User: The target is a NADAR family protein from Sphingomonadaceae.

Target sequence: MAEVEQEIRFYRASEKPYGAFSNLYRREIEFEGERFATSEHAYQAGKPRKPEVKAWLMAAPSPALLAMAAHGLYYWDVSPGWSQKKFDRMRGVLRAKFTQHQDLRDLLLSTGTARLIETATVDNEVNRLWGEVNGKGKNMLGELLMELRAQLRSDGAESGVRKAA

Starting minibinder: MTIEEFIDQLRSLADSDEPRSSKIEFLRENAGDFIDDMASVDIKNIIEDLKENGENIEATLRMLIEFLERRRRR

The two are predicted to dock like this:
């Protein structure tokens, strides 16, 4: 029998249990001294160059509207160098999310070595960057989640050995 | 319909006493053509927030209007 590679595909925050991997999943995090309703809020708070644009985004009535508004910003409203900084920011935000909530940490670790894939529905450059659409894309959200999973497993193994002893 | 007509209908809905469910259905039926090209999320994500989390429909309509107007002024 051929070896089956495990995949976990997720997209909508409402899906159980892996909707929790969506940046639109409602779970408050603290990041850079601020509290955010979702990881999407924390991530997008770094994108505007002007305080009034940030305030407008953070006032969005829902995470999906925040994401929409942030992705629609014109170039002159975006922080200089955002295209380079956004991946490190997402790493930090995801680490905050999954270290501040034990149930989310346990969920992420429970996925073992499975490939984690954000399976988006609209075929555009942003969704092909952060996820996959029709089997195509860089799946950067999934890649960063798997990277974090490995980091947390390594951290827990070192701590767990000491604590278990 | 044109983006101008869509924005006008959003304004009319935002100012109206139409039931919440009617306003959500209008978005479900019509907003995708104007939103999906410009966003990393689809209209279904917006609809789920409204239905699953009880998000404010009036605030949603007004932010969509402002977003589309910002894009159009270019």
């Amino acid at each position: 029998m051929a070896e089956v590679e495990q995949e976990i595909r997720f997209y909508r925050a409402s899906e159980k249990p892996y909707g929790a991997f969506s940046n639109l999943y409602r779970r408050e995090i603290e990041f850079e001294g601020e509290r955010f309703a979702t990881s999407e809020h924390a991530y997008q708070a770094g994108k505007p160059r002007k305080p009034e644009v940030k305030a407008w985004l953070m006032a969005a009535p829902s995470p999906a509207l925040l994401a929409m508004a942030a992705h629609g910003l014109y170039y002159w409203d975006v922080s200089p160098g955002w295209s380079q900084k956004k991946f490190d920011r997402m790493r930090g935000v995801l680490r905050a999310k999954f270290t501040q909530h034990q149930d989310l940490r346990d969920l992420l670790l429970s996925t073992g070595t499975a490939r984690l894939i954000e399976t988006a529905t609209v075929d555009n450059e942003v969704n092909r960057l952060w996820g996959e659409v029709n089997g195509k894309g860089k799946n950067m959200l999934g890649e960063l989640l798997m990277e974090l999973r490995a980091q947390l497993r390594s951290d827990g193994a070192e701590s767990g050995v000491r604590k278990a002893a | 319909m044109t983006i101008e007509e869509f924005i006008d209908q959003l304004r009319s809905l935002a100012d109206s006493d139409e039931p919440r469910s009617s306003k959500i259905e209008f978005l479900r039926e019509n907003a995708g053509d104007f939103i999906d090209d410009m966003a990393s999320v689809d209209i279904k994500n917006i609809i789920e927030d409204l239905k699953e989390n009880g998000e404010n429909i009036e605030a949603t309509l007004r932010m969509l209007i402002e977003f589309l107007e910002r894009r159009r002024r270019r």

Model: Every structure and effect described here comes from computational prediction rather than measurement.

User: The first trial is S40V/L64I. In the binder, Ser40 touches target His71, Val126 and Asn127, and Leu64 touches target Leu65 and Met68. What happens?

Model: The pair is predicted to be harmless, and the starting design remains the incumbent. Val40 keeps serine's contacts, including a backbone hydrogen bond that needs no particular side chain. Ile64 retains only target Leu65.

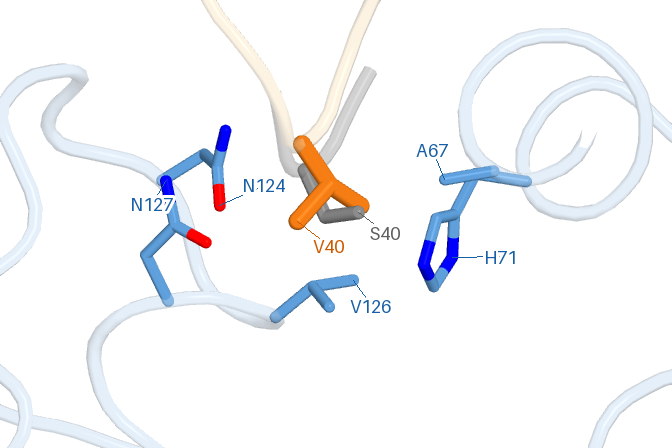
S40V near target His71, Val126 and Asn127, with the old side chain gray, the new one orange and the target blue. The close-ups each come from a single predicted structure, whose polar contacts are dashed; some don't hold up in repeat predictions, and the text doesn't count them.

User: What about R74Y? The binder's terminal arginine rests against target Tyr74 and Trp76.

Model: Predicted affinity is about the same, so the incumbent stays. The new tyrosine meets both rings, suggesting that this contact needs no positive charge.

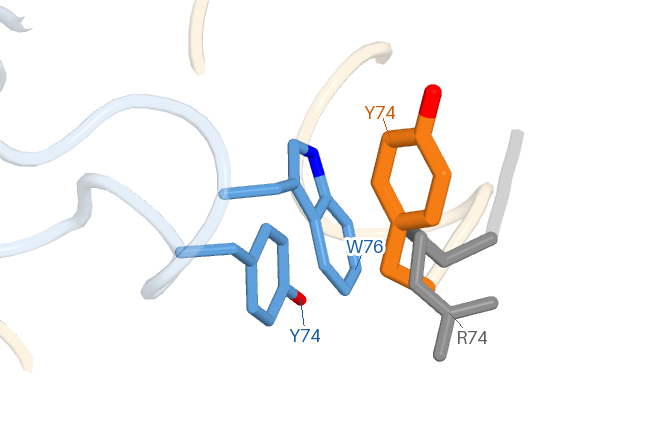
R74Y beside target Tyr74 and Trp76.

User: And D36E/R70M? Binder Asp36 touches target Val122, and binder Arg70 touches target Trp56.

Model: Predicted affinity is higher, and this becomes the incumbent. Both new residues keep the same partners. Methionine may suit the tryptophan's nonpolar face, but neither mutation can be credited separately.

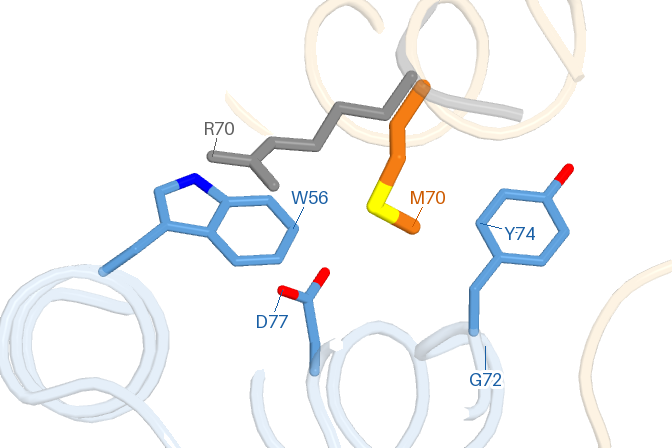
R70M with target Trp56, Gly72 and Tyr74.

User: Binder Glu66 hydrogen-bonds to target Trp56. How does E66T fare?

Model: It is predicted to be harmful and is dropped. Threonine touches the ring but makes no hydrogen bond, probably because it is too short.

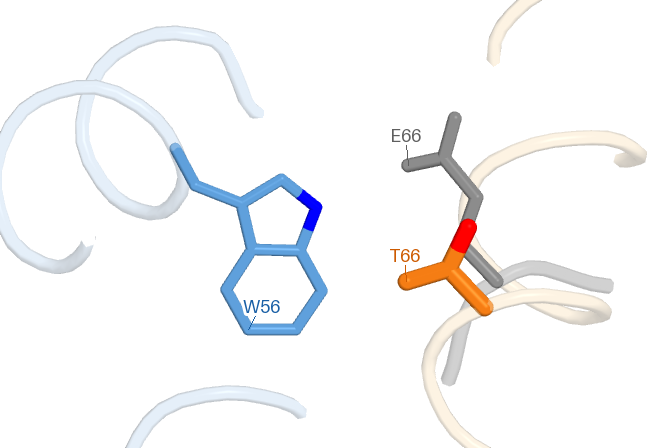
E66T beside target Trp56.

User: Binder Asp42, in a loop, forms a salt bridge with target Arg12 and a hydrogen bond with Thr121. What does D42P do?

Model: It lowers predicted affinity, so aspartate stays. Proline touches target Val122 but supplies neither polar interaction, a likely reason for the decline.

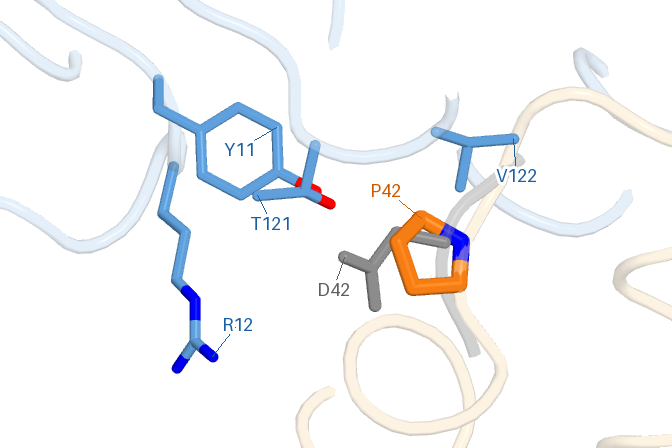
D42P near target Arg12, Thr121 and Val122.

User: Next is M70Q/R74K. Binder Met70 lies against target Trp56, and binder Arg74 against target Tyr74.

Model: Together they are predicted to be harmful and are discarded. Lysine keeps its partner, while Gln70 leaves the tryptophan and bonds through its backbone to target Tyr74. Lost nonpolar packing is a plausible cause, though the mutations are not separated.

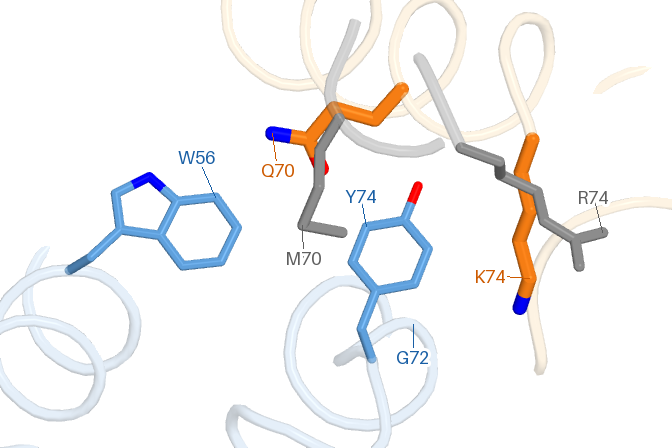
M70Q/R74K with target Trp56, Gly72 and Tyr74.

User: What about N45M? Binder Asn45 hydrogen-bonds to target Tyr11 and Arg12 and touches Leu24.

Model: This is predicted to be helpful and joins the incumbent. Methionine nestles against target Tyr11 and Leu24, apparently suiting them well enough to outweigh the lost hydrogen bonds. The backbone of binder Ser40 also gains a bond to Tyr11, and binder Met70 reaches target Leu73.

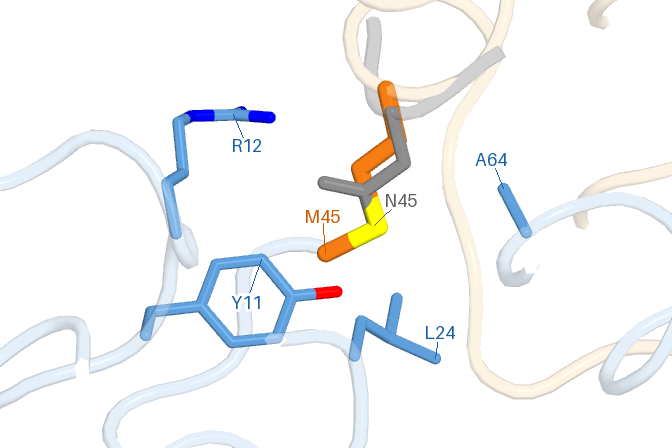
N45M among target Tyr11, Arg12 and Leu24.

User: How does D42P fare in this background, where binder Asp42 still engages target Arg12 and Thr121?

Model: Predicted affinity is again lower, and proline is rejected. It now touches target Tyr11 as well as Val122, but this packing seems a poor substitute for aspartate's polar bonds.

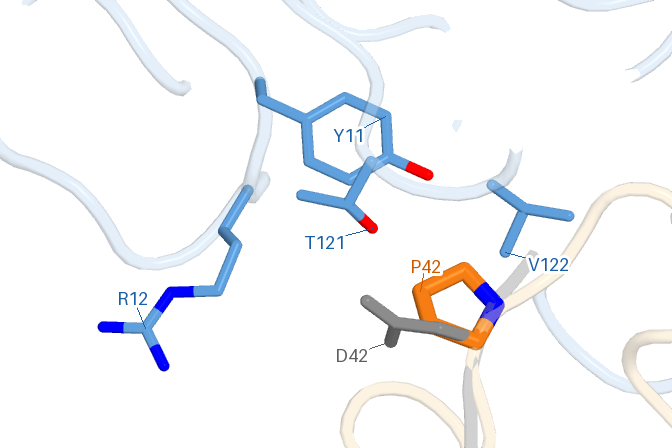
D42P with target Tyr11, Arg12, Thr121 and Val122.

User: And M45Q/F67M? Binder Met45 contacts target Tyr11 and Leu24, while binder Phe67 covers target Met68, Ala69 and Gly72.

Model: The combination is predicted to be harmful, leaving the incumbent in place. Gln45 loses Tyr11, and Met67 trades Gly72 for target Trp56. Poorer nonpolar packing at either site could be responsible.

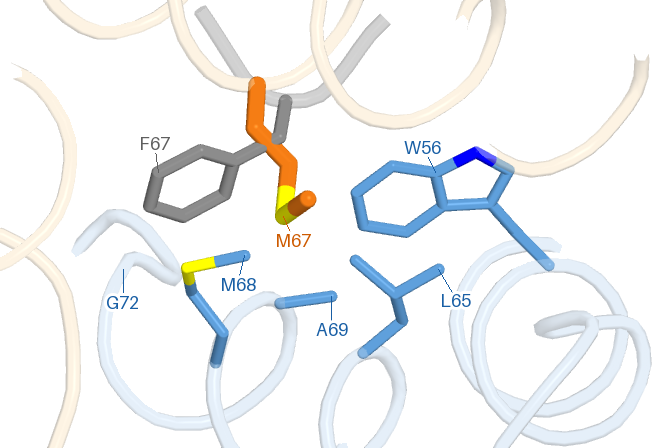
F67M among target Trp56, Met68, Ala69 and Gly72.

User: What does F67D do to that same phenylalanine?

Model: It lowers predicted affinity and is not kept. Aspartate touches target Trp56 and Met68 but loses Ala69 and Gly72. A small charged group is probably a poor cover for this hydrophobic surface.

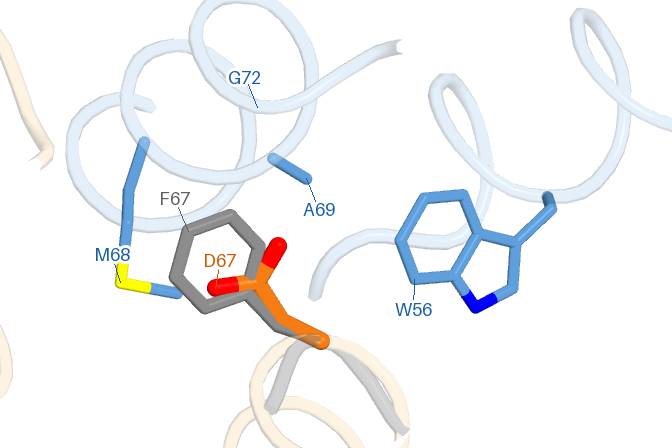
F67D near target Trp56, Met68, Ala69 and Gly72.

User: Binder Arg71 packs against and hydrogen-bonds with both target Gly72 and Tyr74. What about R71E?

Model: The charge reversal is predicted to be harmful, so arginine stays. Glutamate only grazes Gly72. It likely fails to replace arginine's reach and its ability to donate a hydrogen bond to the target backbone.

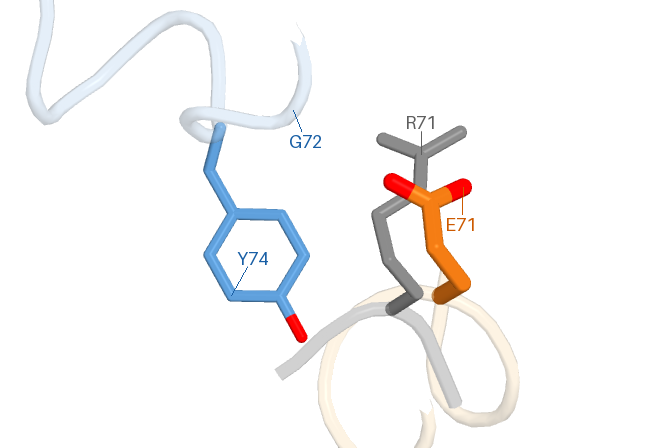
R71E beside target Gly72 and Tyr74.

User: Next is A39V. Binder Ala39 touches target Met68, and its backbone bonds to target Asn124.

Model: Predicted affinity hardly moves, and alanine is retained. Valine keeps both contacts and adds target His71, so there seems to be room for it but little to gain.

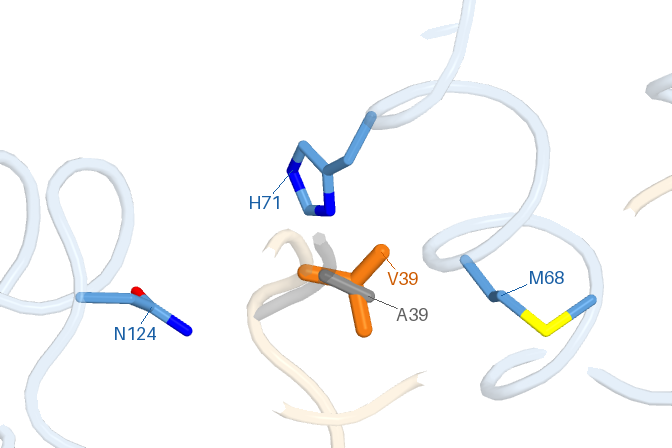
A39V with target Met68, His71 and Asn124.

User: And D49N/L64Y? Binder Asp49 forms a salt bridge with target Arg26 and touches Ser62. Binder Leu64 sits against target Leu65 and Met68.

Model: Predicted affinity is far lower, and the pair is discarded. Asn49 hydrogen-bonds to target Ser62 and the Ala64 backbone but cannot form the salt bridge. Tyr64 and binder Ile46 both lose contact with target Leu65. The missing charge, tyrosine's bulk or both could be to blame.

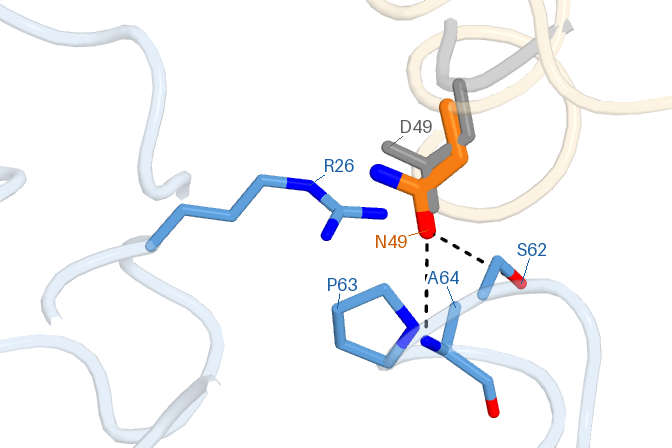
D49N near target Arg26, Ser62 and Ala64.

User: Binder Met70 now spans target Trp56, Gly72 and Leu73. How does M70L do?

Model: It is predicted to be harmful, so methionine remains. Leucine keeps Trp56 and gains a backbone bond to target Tyr74, but loses the other two contacts. Being hydrophobic is apparently not enough here, and methionine's longer, unbranched chain may fit better.

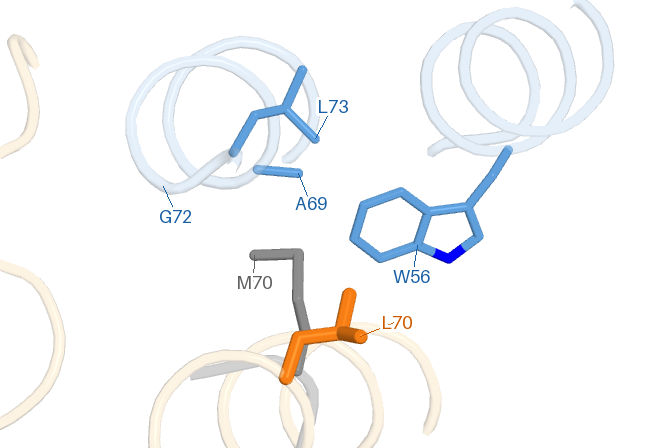
M70L with target Trp56, Gly72 and Leu73.

User: What about E55A? Binder Glu55 forms a salt bridge with target Arg26 and touches Ser62.

Model: It is predicted to be harmless, and the incumbent is unchanged. Alanine merely brushes target Pro61 and Ser62. The bridge may be dispensable because binder Asp49 also pairs with Arg26.

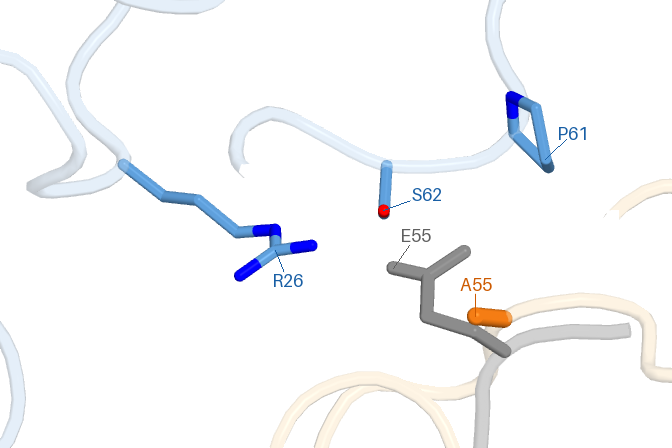
E55A near target Arg26, Pro61 and Ser62.

User: What happens with D42K, at the binder aspartate that holds target Arg12 and Thr121?

Model: Predicted affinity falls, and lysine is rejected. It lies against target Ala67 and Met68 instead, while binder Glu36 and Ala39 lose their backbone bonds to target Asn124. As with proline, losing the acidic partner for Arg12 is the likely cost.

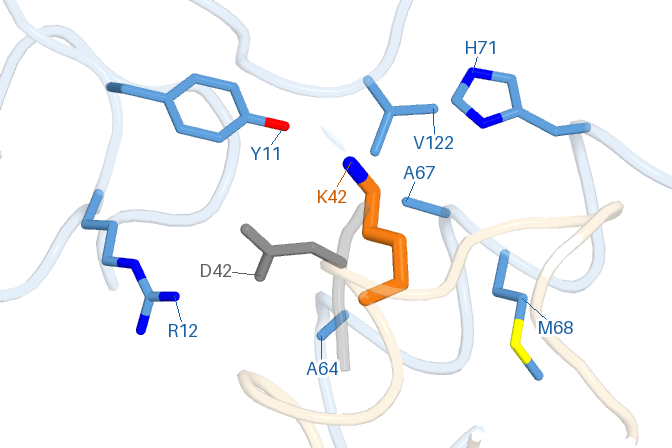
D42K with target Arg12, Ala67 and Met68.

User: And E36R? Binder Glu36 touches target Val122 and bonds through its backbone to Asn124.

Model: The mutation is predicted to be harmful and is dropped. Arginine makes no lasting contact with the target, which may explain the decline, though the contacts do not show why it disengages.

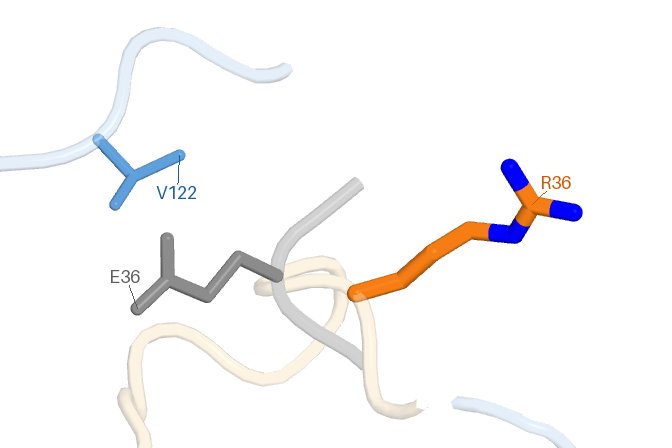
E36R near target Val122.

User: How about M45F, where the binder's methionine meets target Tyr11 and Leu24?

Model: Predicted affinity is lower, so Met45 stays. Phenylalanine keeps both partners and adds target Arg12, but binder Asp42 loses its salt bridge, and binder Ala39 and Ser40 lose backbone bonds. The rigid ring probably crowds the neighboring loop's interactions.

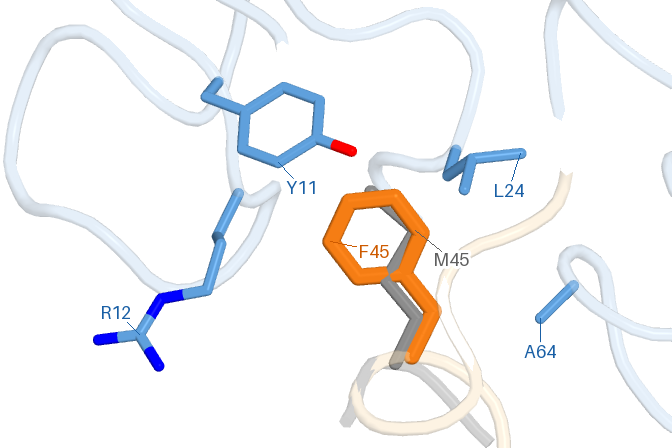
M45F among target Tyr11, Arg12 and Leu24.

User: Next is K44E/E55A. Binder Lys44 touches target Arg12 despite their like charges, and binder Glu55 pairs with target Arg26.

Model: The pair is predicted to be harmless and is not adopted. Both new side chains make only glancing contact. Since E55A alone is neutral, removing the like charge seems to offer little, perhaps because Glu44 forms no salt bridge.

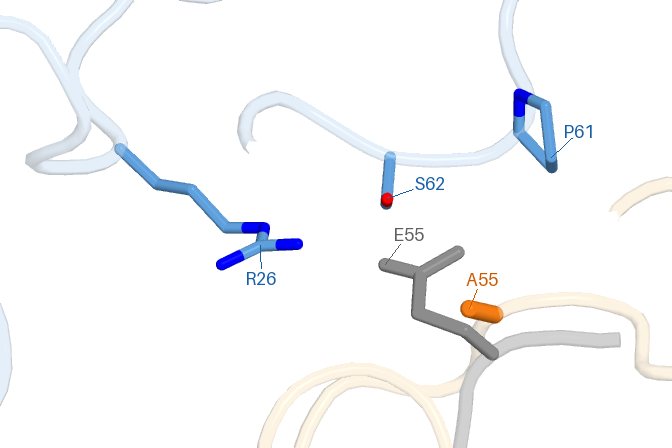
E55A with target Arg26, Pro61 and Ser62.

User: Which design is best overall?

Model: The one carrying D36E/N45M/R70M, whose predicted affinity is far higher than that of the start and whose interface is modelled with confidence.

Final sequence: MTIEEFIDQLRSLADSDEPRSSKIEFLRENAGDFIEDMASVDIKMIIEDLKENGENIEATLRMLIEFLEMRRRR

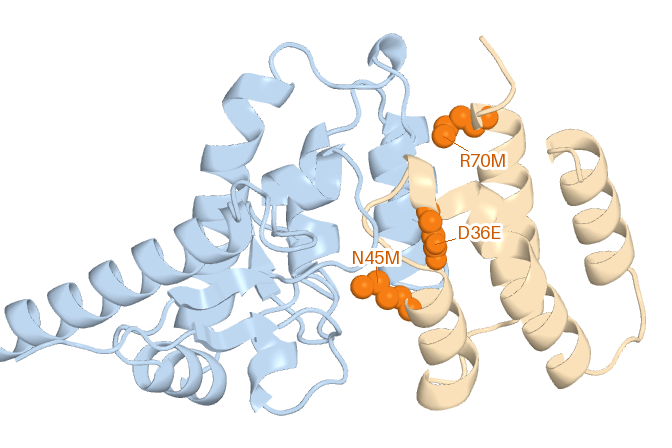
The final complex, with the target pale blue, the binder pale orange and the changed side chains as orange spheres.

User: What does this target want from a binder?

Model: The predictions favor nonpolar side chains of the right shape, flanked by specific polar bonds. Binder Met45 suits target Tyr11 and Leu24, while binder Leu64, Phe67 and Met70 cover the patch formed by target Trp56, Leu65, Met68 and Gly72.

Among the binder's polar residues, they favor Asp42 for target Arg12 and Thr121, Glu66 for target Trp56, Arg71 for the target backbone at Gly72, and Glu36 beside target Val122. Binder Asp49 may matter for target Arg26, though it is changed only alongside Leu64. Binder positions 39, 40, 44, 55 and 74 tolerate the substitutions tried.

The predictions argue against proline or lysine at binder position 42, phenylalanine at 45, threonine at 66, leucine at 70, acidic residues at 67 or 71, arginine at 36 and, most strongly, the D49N/L64Y combination.